Target, a STAS domain-containing protein from Actinoplanes: MDQEHFTISSQPCRLNPDGIRECLILLTGEVDLAARDELRDTLLAVIDRERPDQLVVDLAEVTFLDSEAIGALLDGYLATLITRTVFQLTNANTMIRRVLQILDLQELLCPGS

Starting binder, a nanobody: QVKLEESGGGLVQAGGSLRLSCAASERTIIKFFIAWFRQAPGAEREFVAVISWFTGTTYYADSVKGRFTISRDNAKVTVYLQMNNLKREDTAVYFCAVWKTFSPNSMWTSFAYWGQGTQVTVSS

Here is the predicted structure of the unmutated complex.
């Protein structure tokens, strides 16, 4: 089995000071086709099991993000529409922000208040 | 101006089937998602099914899972809703809409460009 170049880590969900239940998923490394299915499955499992008010995907440690990984994120977003969960991406570096902008996904970095 | 046109509704007996179509006037309005919604008399608009134009992934309301299938024809810029084993509670006006914004207020508020709808009536 080849060395994986990514990690996907779901954190315990917490109640924010606003009374909002928030779940956090941390991504690291090169998030591409090799990560796609695990990312999609992790997002869907957290949404279904935890039913949070907000799901945040932290991109601070992401160095590469391609269309396969973005497809997994969009599938997660779609599930959050059904559950009325706020879906947000955070901490994208300049390169990752540019990828999101090119694909017209920058709204996910700052969902409408 | 962008237009969606729903068709295929009608009167059908319980247990029967119908296939709805949603045709878009312009391909450029379709970014990520297209969905079917329905509204029974005196009720709020209700999500039915959605398809990702990006990945092909589908989701369904619990009330229609296993009975309804959403699909697309990329060449015709058309989305279909195959409705099988219809029940009286499926009676409604069915609307299609395209995704517009990542705002999470409610399922239908993220969608726009609603058509006029097509009536589905299921008799017992």
């Amino acid at each position: 089995m080849d060395q994986e170049h990514f990690t996907i880590s779901s954190q315990p969900c917490r109640l924010n000071p606003d009374g909002i239940r928030e779940c956090l998923i941390l991504l690291t490394g090169e998030v591409d086709l090799a990560a796609r299915d695990e990312l999609r499955d992790t997002l869907l499992a957290v949404i279904d099991r935890e039913r949070p008010d907000q799901l945040v995907v932290d991109l601070a440690e992401v160095t590469f993000l391609d269309s396969e990984a973005i497809g997994a994120l969009l599938d997660g977003y779609l599930a959050t529409l059904i559950t009325r969960t706020v879906f947000q991406l955070t901490n994208a570096n300049t390169m990752i922000r540019r990828v999101l902008q090119i694909l017209d996904l920058q709204e996910l970095l700052c969902p409408g208040s | 101006q962008v237009k969606l046109e729903e068709s295929g509704g009608g009167l059908v007996q319980a247990g029967g089937s119908l296939r709805l179509s949603c045709a878009a006037s312009e391909r450029t309005i379709i970014k990520f998602f297209i969905a079917w919604f329905r509204q029974a008399p005196g009720a709020e608009r209700e999500f039915v099914a959605v398809i990702s134009w990006f990945t092909g992934t589908t989701y369904y309301a619990d009330s229609v899972k296993g009975r309804f299938t959403i699909s697309r024809d990329n060449a015709k810029v058309t989305v279909y809703l195959q409705m099988n084993n219809l029940k009286r509670e499926d009676t409604a006006v069915y609307f299609c809409a395209v995704w517009k914004t990542f705002s999470p207020n409610s399922m239908w508020t993220s969608f726009a460009y609603w058509g006029q709808g097509t009536q589905v009536t299921v008799s017992s």

The site is largely helical. Target L74, Y77, L78, L81 and I82 form a hydrophobic surface that meets all three binder CDR loops, with the acidic target residues D75, D104 and E107 nearby. Numbering is sequential along each chain and follows no antibody scheme. All structures and binding changes here are computed, and none is confirmed by measurement.

## Variant 1: Three neighbours in CDR3

Problem: Is F102G+S103R+P104G an upgrade over the starting binder?

Solution: No, it's a predicted sideways move, so the starting binder remains the working design. G102 keeps a backbone hydrogen bond to target E107 but gives up the ring's packing, including against target L74, Y77, L105 and L108. Binder R103 now rests against that glutamate. The ring seems dispensable, or its loss is offset.

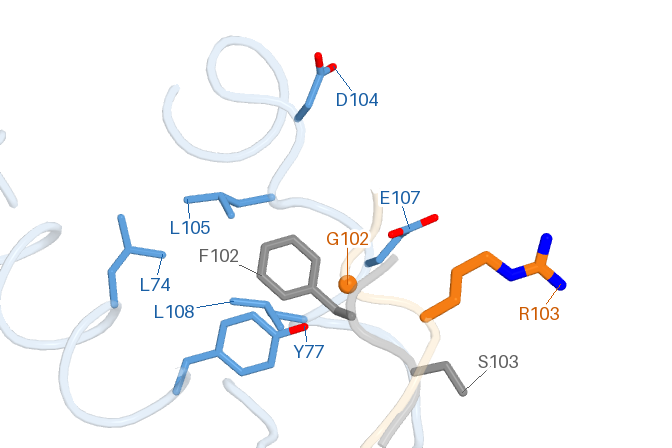
F102G+S103R near target L74, Y77 and E107, with old side chains gray, new ones orange and target residues blue. In every panel, a dashed line is a polar contact in that particular model; the discussion ignores those that don't recur across predictions.

## Variant 2: CDR2 and CDR3

Problem: Estimate whether S52N+F102G+M107I improves, impairs, or maintains binding.

Solution: It likely impairs binding severely. N52 gains a hydrogen bond to target D75, but G102 sheds the ring's contacts and the backbone bond to target E107. I107 only grazes target L81, where methionine packed, and binder W99 loses its bond to target Y77. No single mutation can be blamed.

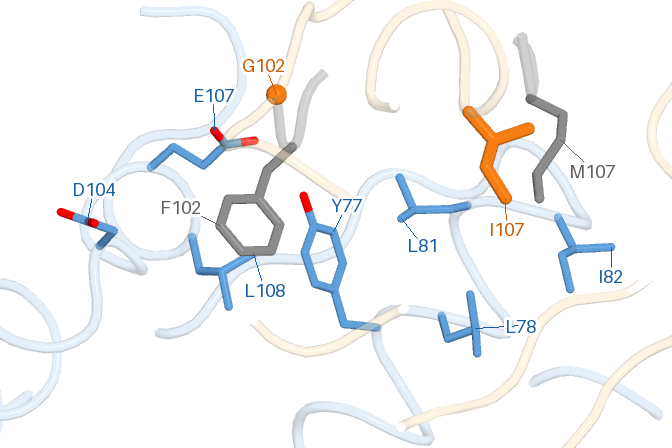
F102G+M107I with target Y77, L81, I82 and E107.

## Variant 3: Positions 99, 102 and 103

Problem: What is your verdict on W99Q+F102G+S103R: a help, a hindrance, or neither?

Solution: A predicted help, and this becomes the working design. Q99 keeps tryptophan's hydrogen bond to target Y77 with less bulk, and G102 keeps only the backbone bond to target E107. Where serine hardly made contact, R103 lies against target Q88 and P111 and bonds to the backbone of target L109. That added reach may contribute, though the mutations are tested together.

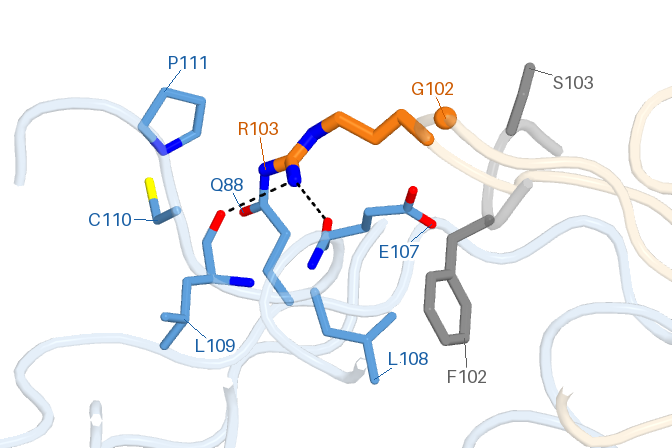
F102G+S103R near target Q88, L109 and P111, with the old binder laid onto the new pose.

## Variant 4: Positions 33, 101 and 102

Problem: Is F33V+T101Y+G102K an upgrade over the working design?

Solution: No, it's a large predicted downgrade. F33 covers target Y77, L78 and L81, whereas valine only brushes L78. K102 loses the backbone bond to target E107, and Y101 adds no firm contact. Binder F32 takes over the vacated patch but leaves target L105, apparently a poor exchange.

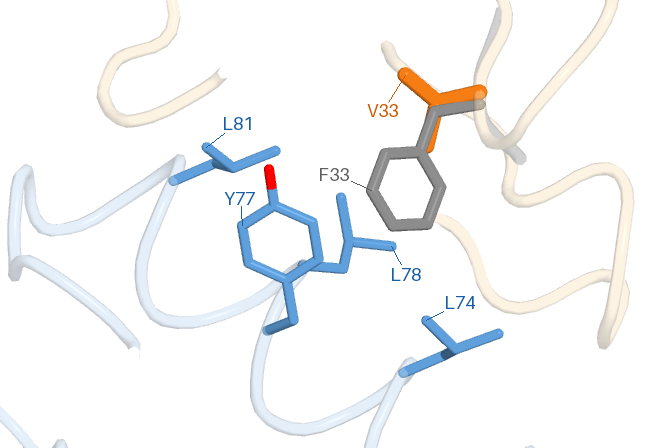
F33V beside target Y77, L78 and L81.

## Variant 5: Positions 32, 105 and 106

Problem: Estimate whether F32S+N105L+S106G improves, impairs, or maintains binding.

Solution: Predicted binding is badly impaired, and the binder cannot be placed reliably. In the working design, F32 sits against target L74 and L105, while binder N105 and S106 make only glancing contact. Losing the ring is a plausible cause, though the CDR3 changes could also disturb their loop.

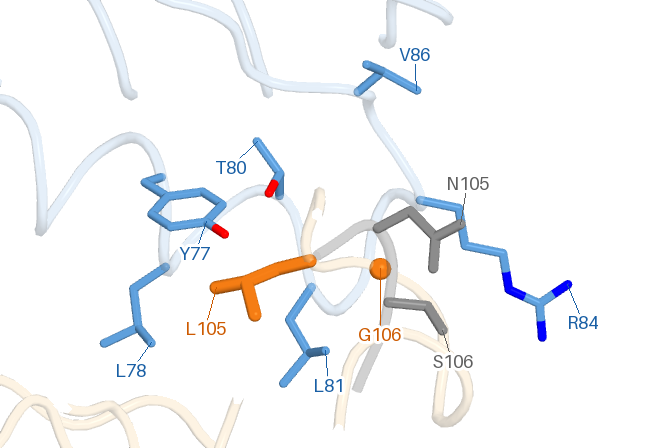
N105L+S106G near target L81, R84 and V86.

## Variant 6: Positions 32, 54 and 105

Problem: Is F32Y+F54W+N105V a help, a hindrance, or neither?

Solution: Neither, really, by prediction, and it is not kept. Y32 preserves the packing against target L74 and L105 and adds a hydrogen bond to the backbone of target L103. W54 retains target L74 but trades I70 and G71 for S67, while binder V105 stays peripheral. Both aromatic positions seem to tolerate another ring.

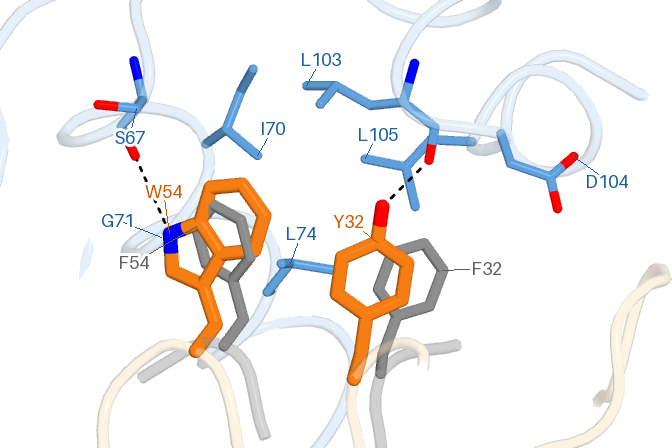
F32Y+F54W with target S67, L74, L103 and L105.

## Variant 7: Positions 55, 106 and 107

Problem: Is T55E+S106H+M107I an upgrade for binding?

Solution: No, it's a steep predicted downgrade, with no dependable model of the complex. T55 hydrogen-bonds to target D75, so glutamate there would probably bring like charges together. Replacing binder M107 also risks its fit against target L81 and I82. These effects cannot be separated from each other or from S106H.

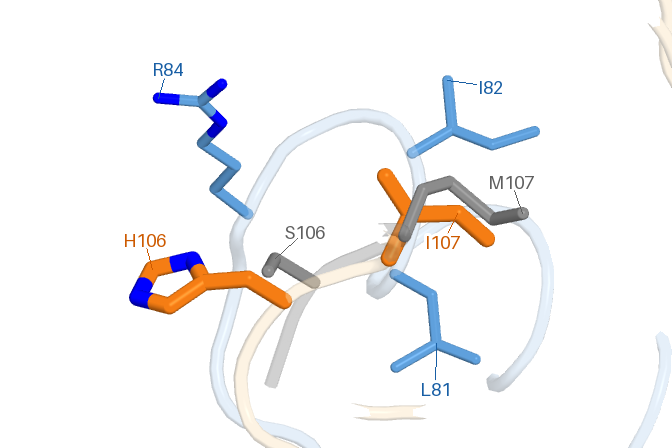
S106H+M107I beside target L81, I82 and R84.

## Variant 8: Position 29

Problem: Estimate whether I29S improves, impairs, or maintains binding.

Solution: It likely impairs binding. Neither side chain at this CDR1 position holds a lasting contact with the target, and binder F32 even gains packing against target Y77. The contacts do not explain the decline; isoleucine may support the loop's shape.

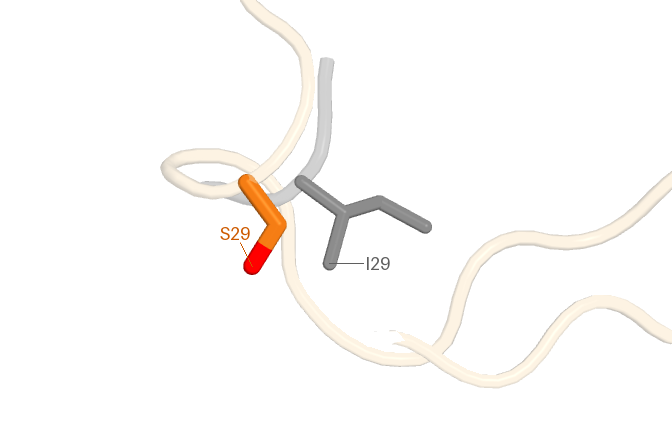
I29S, with no target residue close enough to be drawn.

## Variant 9: Position 50

Problem: Your verdict on V50R: a help, a hindrance, or neither?

Solution: A major predicted hindrance, leaving the binder's placement uncertain. V50 in CDR2 nestles against target L78. A long, charged arginine probably finds neither room nor a polar partner on this hydrophobic surface.

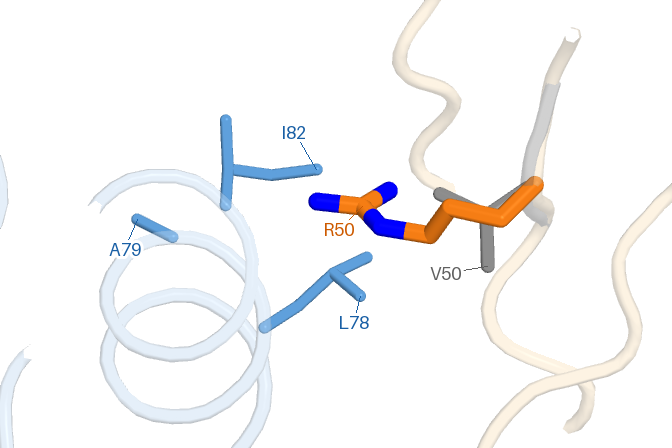
V50R laid onto the earlier design's pose, near target L78, A79 and I82.

## Variant 10: Position 52

Problem: Is S52I an upgrade over the working design?

Solution: No, it's a large computed downgrade, and no convincing bound arrangement emerges. S52 in CDR2 only skims target L78, so little direct contact is at stake. Branched isoleucine may crowd the loop or the interface, which would also fit the poor result of the variant containing S52N.

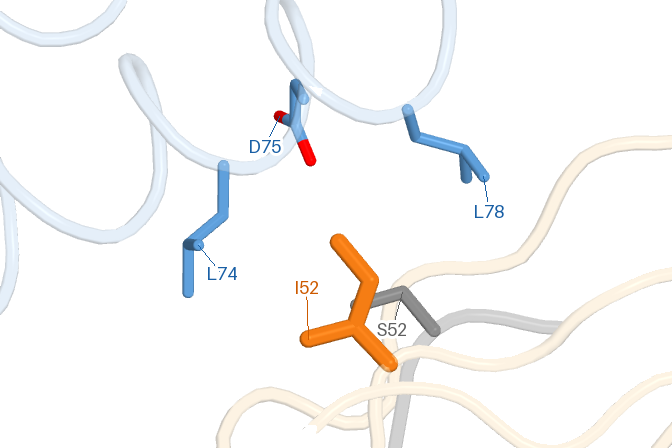
S52I near target L74, D75 and L78.

## Variant 11: Position 107

Problem: Estimate whether M107F improves, impairs, or maintains binding.

Solution: It is expected to impair binding. Phenylalanine at this CDR3 position still meets target L81 and I82, but the backbone-to-backbone hydrogen bond with L81 disappears. Flexible methionine may let the chains approach in a way that a rigid ring prevents.

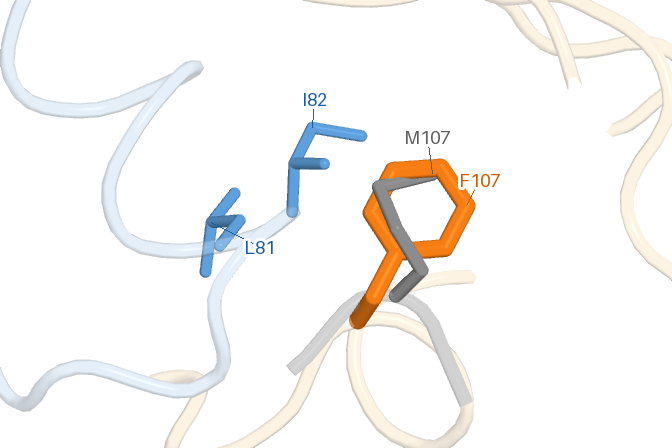
M107F beside target L81 and I82.

## Variant 12: Position 57

Problem: Would you call T57G a help, a hindrance, or neither?

Solution: A strong hindrance in the model. T57 in CDR2 both presses against target D75 and hydrogen-bonds to it, while glycine makes only faint contact. Losing a hydroxyl suited to that carboxylate probably matters, and glycine may also loosen the loop.

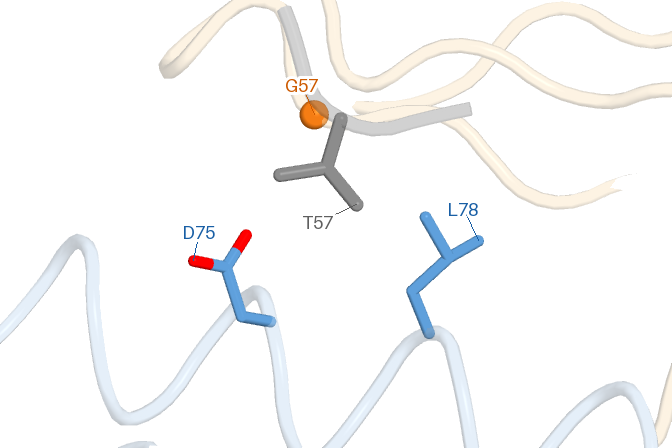
T57G with target D75 and L78.

## Variant 13: Position 59

Problem: Is Y59N an upgrade for binding?

Solution: No, it's a predicted downgrade. Y59 in CDR2 spans target L78, A79 and I82, of which asparagine reaches only I82. The smaller, polar side chain appears to cover too little of this nonpolar stretch.

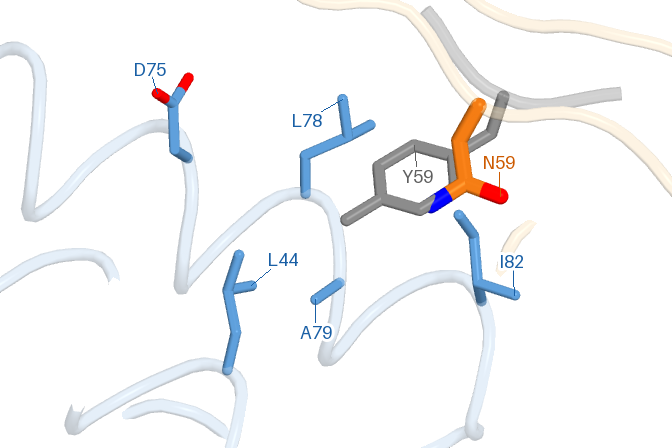
Y59N near target L78, A79 and I82.

## Variant 14: Position 31

Problem: Estimate whether K31R improves, impairs, or maintains binding.

Solution: It likely maintains binding, and lysine stays. Arginine at this CDR1 position keeps the salt bridge to target E107 and adds a salt bridge and a backbone hydrogen bond to target D104. The extra contacts bring no clear predicted benefit, perhaps because water competes for them.

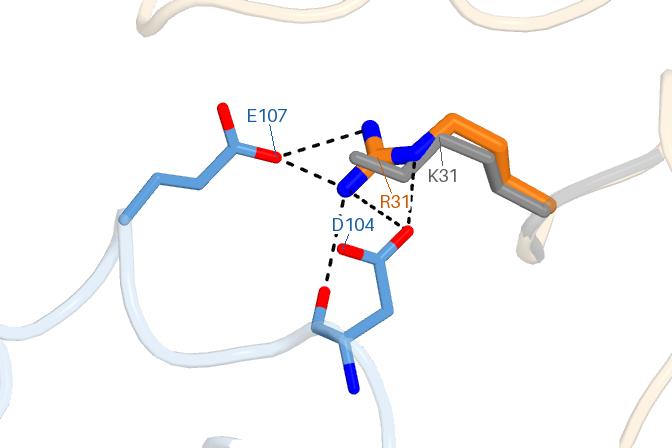
K31R with target D104 and E107.

## Variant 15: Position 104

Problem: What is your verdict on P104G: a help, a hindrance, or neither?

Solution: A predicted help, and it joins the working design. Proline leans on target Y77, whereas glycine scarcely reaches it, but binder R103 gains a hydrogen bond to the backbone of target F87. That bond also appears with K31R without a clear benefit, so it is an incomplete explanation. Glycine may let CDR3 settle with less strain.

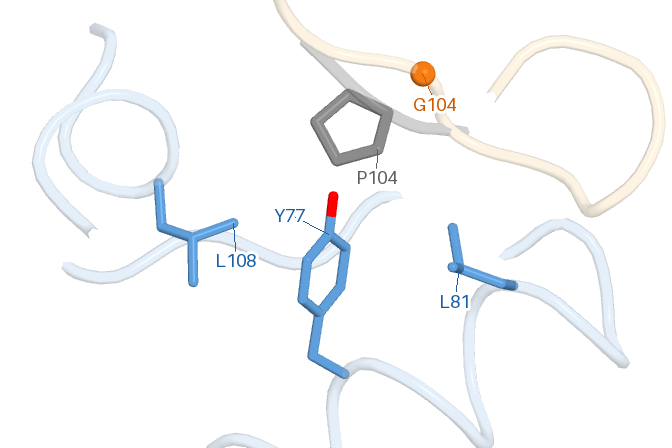
P104G near target Y77, L81 and L108.

## Variant 16: Position 33

Problem: Is F33Y an upgrade over the working design?

Solution: No, it's a modelled downgrade. Tyrosine at this CDR1 position keeps the packing against target Y77, L78 and L81 and adds hydrogen bonds to the target backbone at L74 and L78. However, binder R103 loses its bond to target F87. Burying the hydroxyl may cost more than its bonds repay.

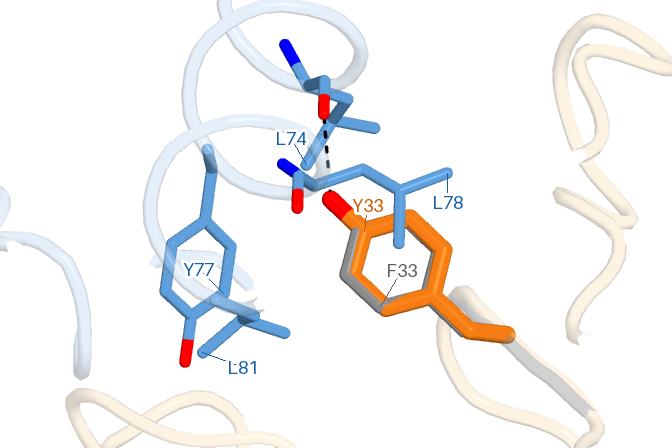
F33Y with target L74, Y77, L78 and L81.

## The final design

The best design carries W99Q+F102G+S103R+P104G and is predicted to bind far better than the start, with a confidently modelled interface. It differs from variant 1 only by W99Q, which suggests that this mutation matters alongside the other three.

Final sequence: QVKLEESGGGLVQAGGSLRLSCAASERTIIKFFIAWFRQAPGAEREFVAVISWFTGTTYYADSVKGRFTISRDNAKVTVYLQMNNLKREDTAVYFCAVQKTGRGNSMWTSFAYWGQGTQVTVSS

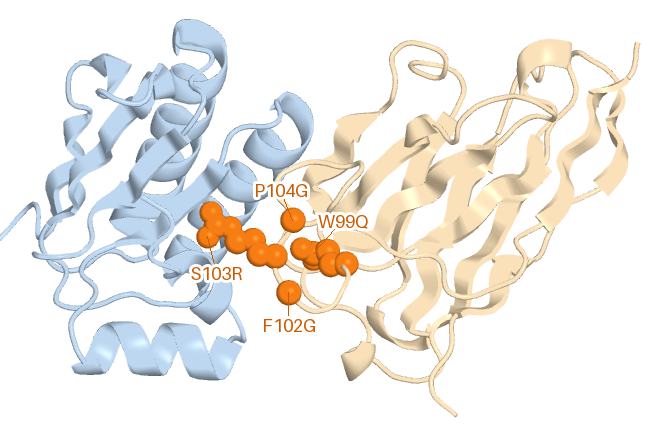
The final complex, with the target pale blue, the binder pale orange and side chains that differ from the start as orange spheres.

## What this target wants

The predictions favor hydrophobic cover for the target helix from L74 to I82. On the binder, that means aromatic rings at 32, 54 and 59, phenylalanine at 33, compact valine at 50 and flexible methionine at 107.

Around that core, they favor binder threonines at 55 and 57 for target D75 and a positive side chain at binder position 31 for target E107. In CDR3, the preferred combination is glutamine at 99 and glycines flanking R103, which reaches the target backbone.

They argue against charge at binder position 50, added bulk at 52, trimming 57 or 59, and replacing I29 with serine. Less certainly, they disfavor an acidic side chain facing target D75. Extra hydrogen bonds alone are no assurance of better predicted binding.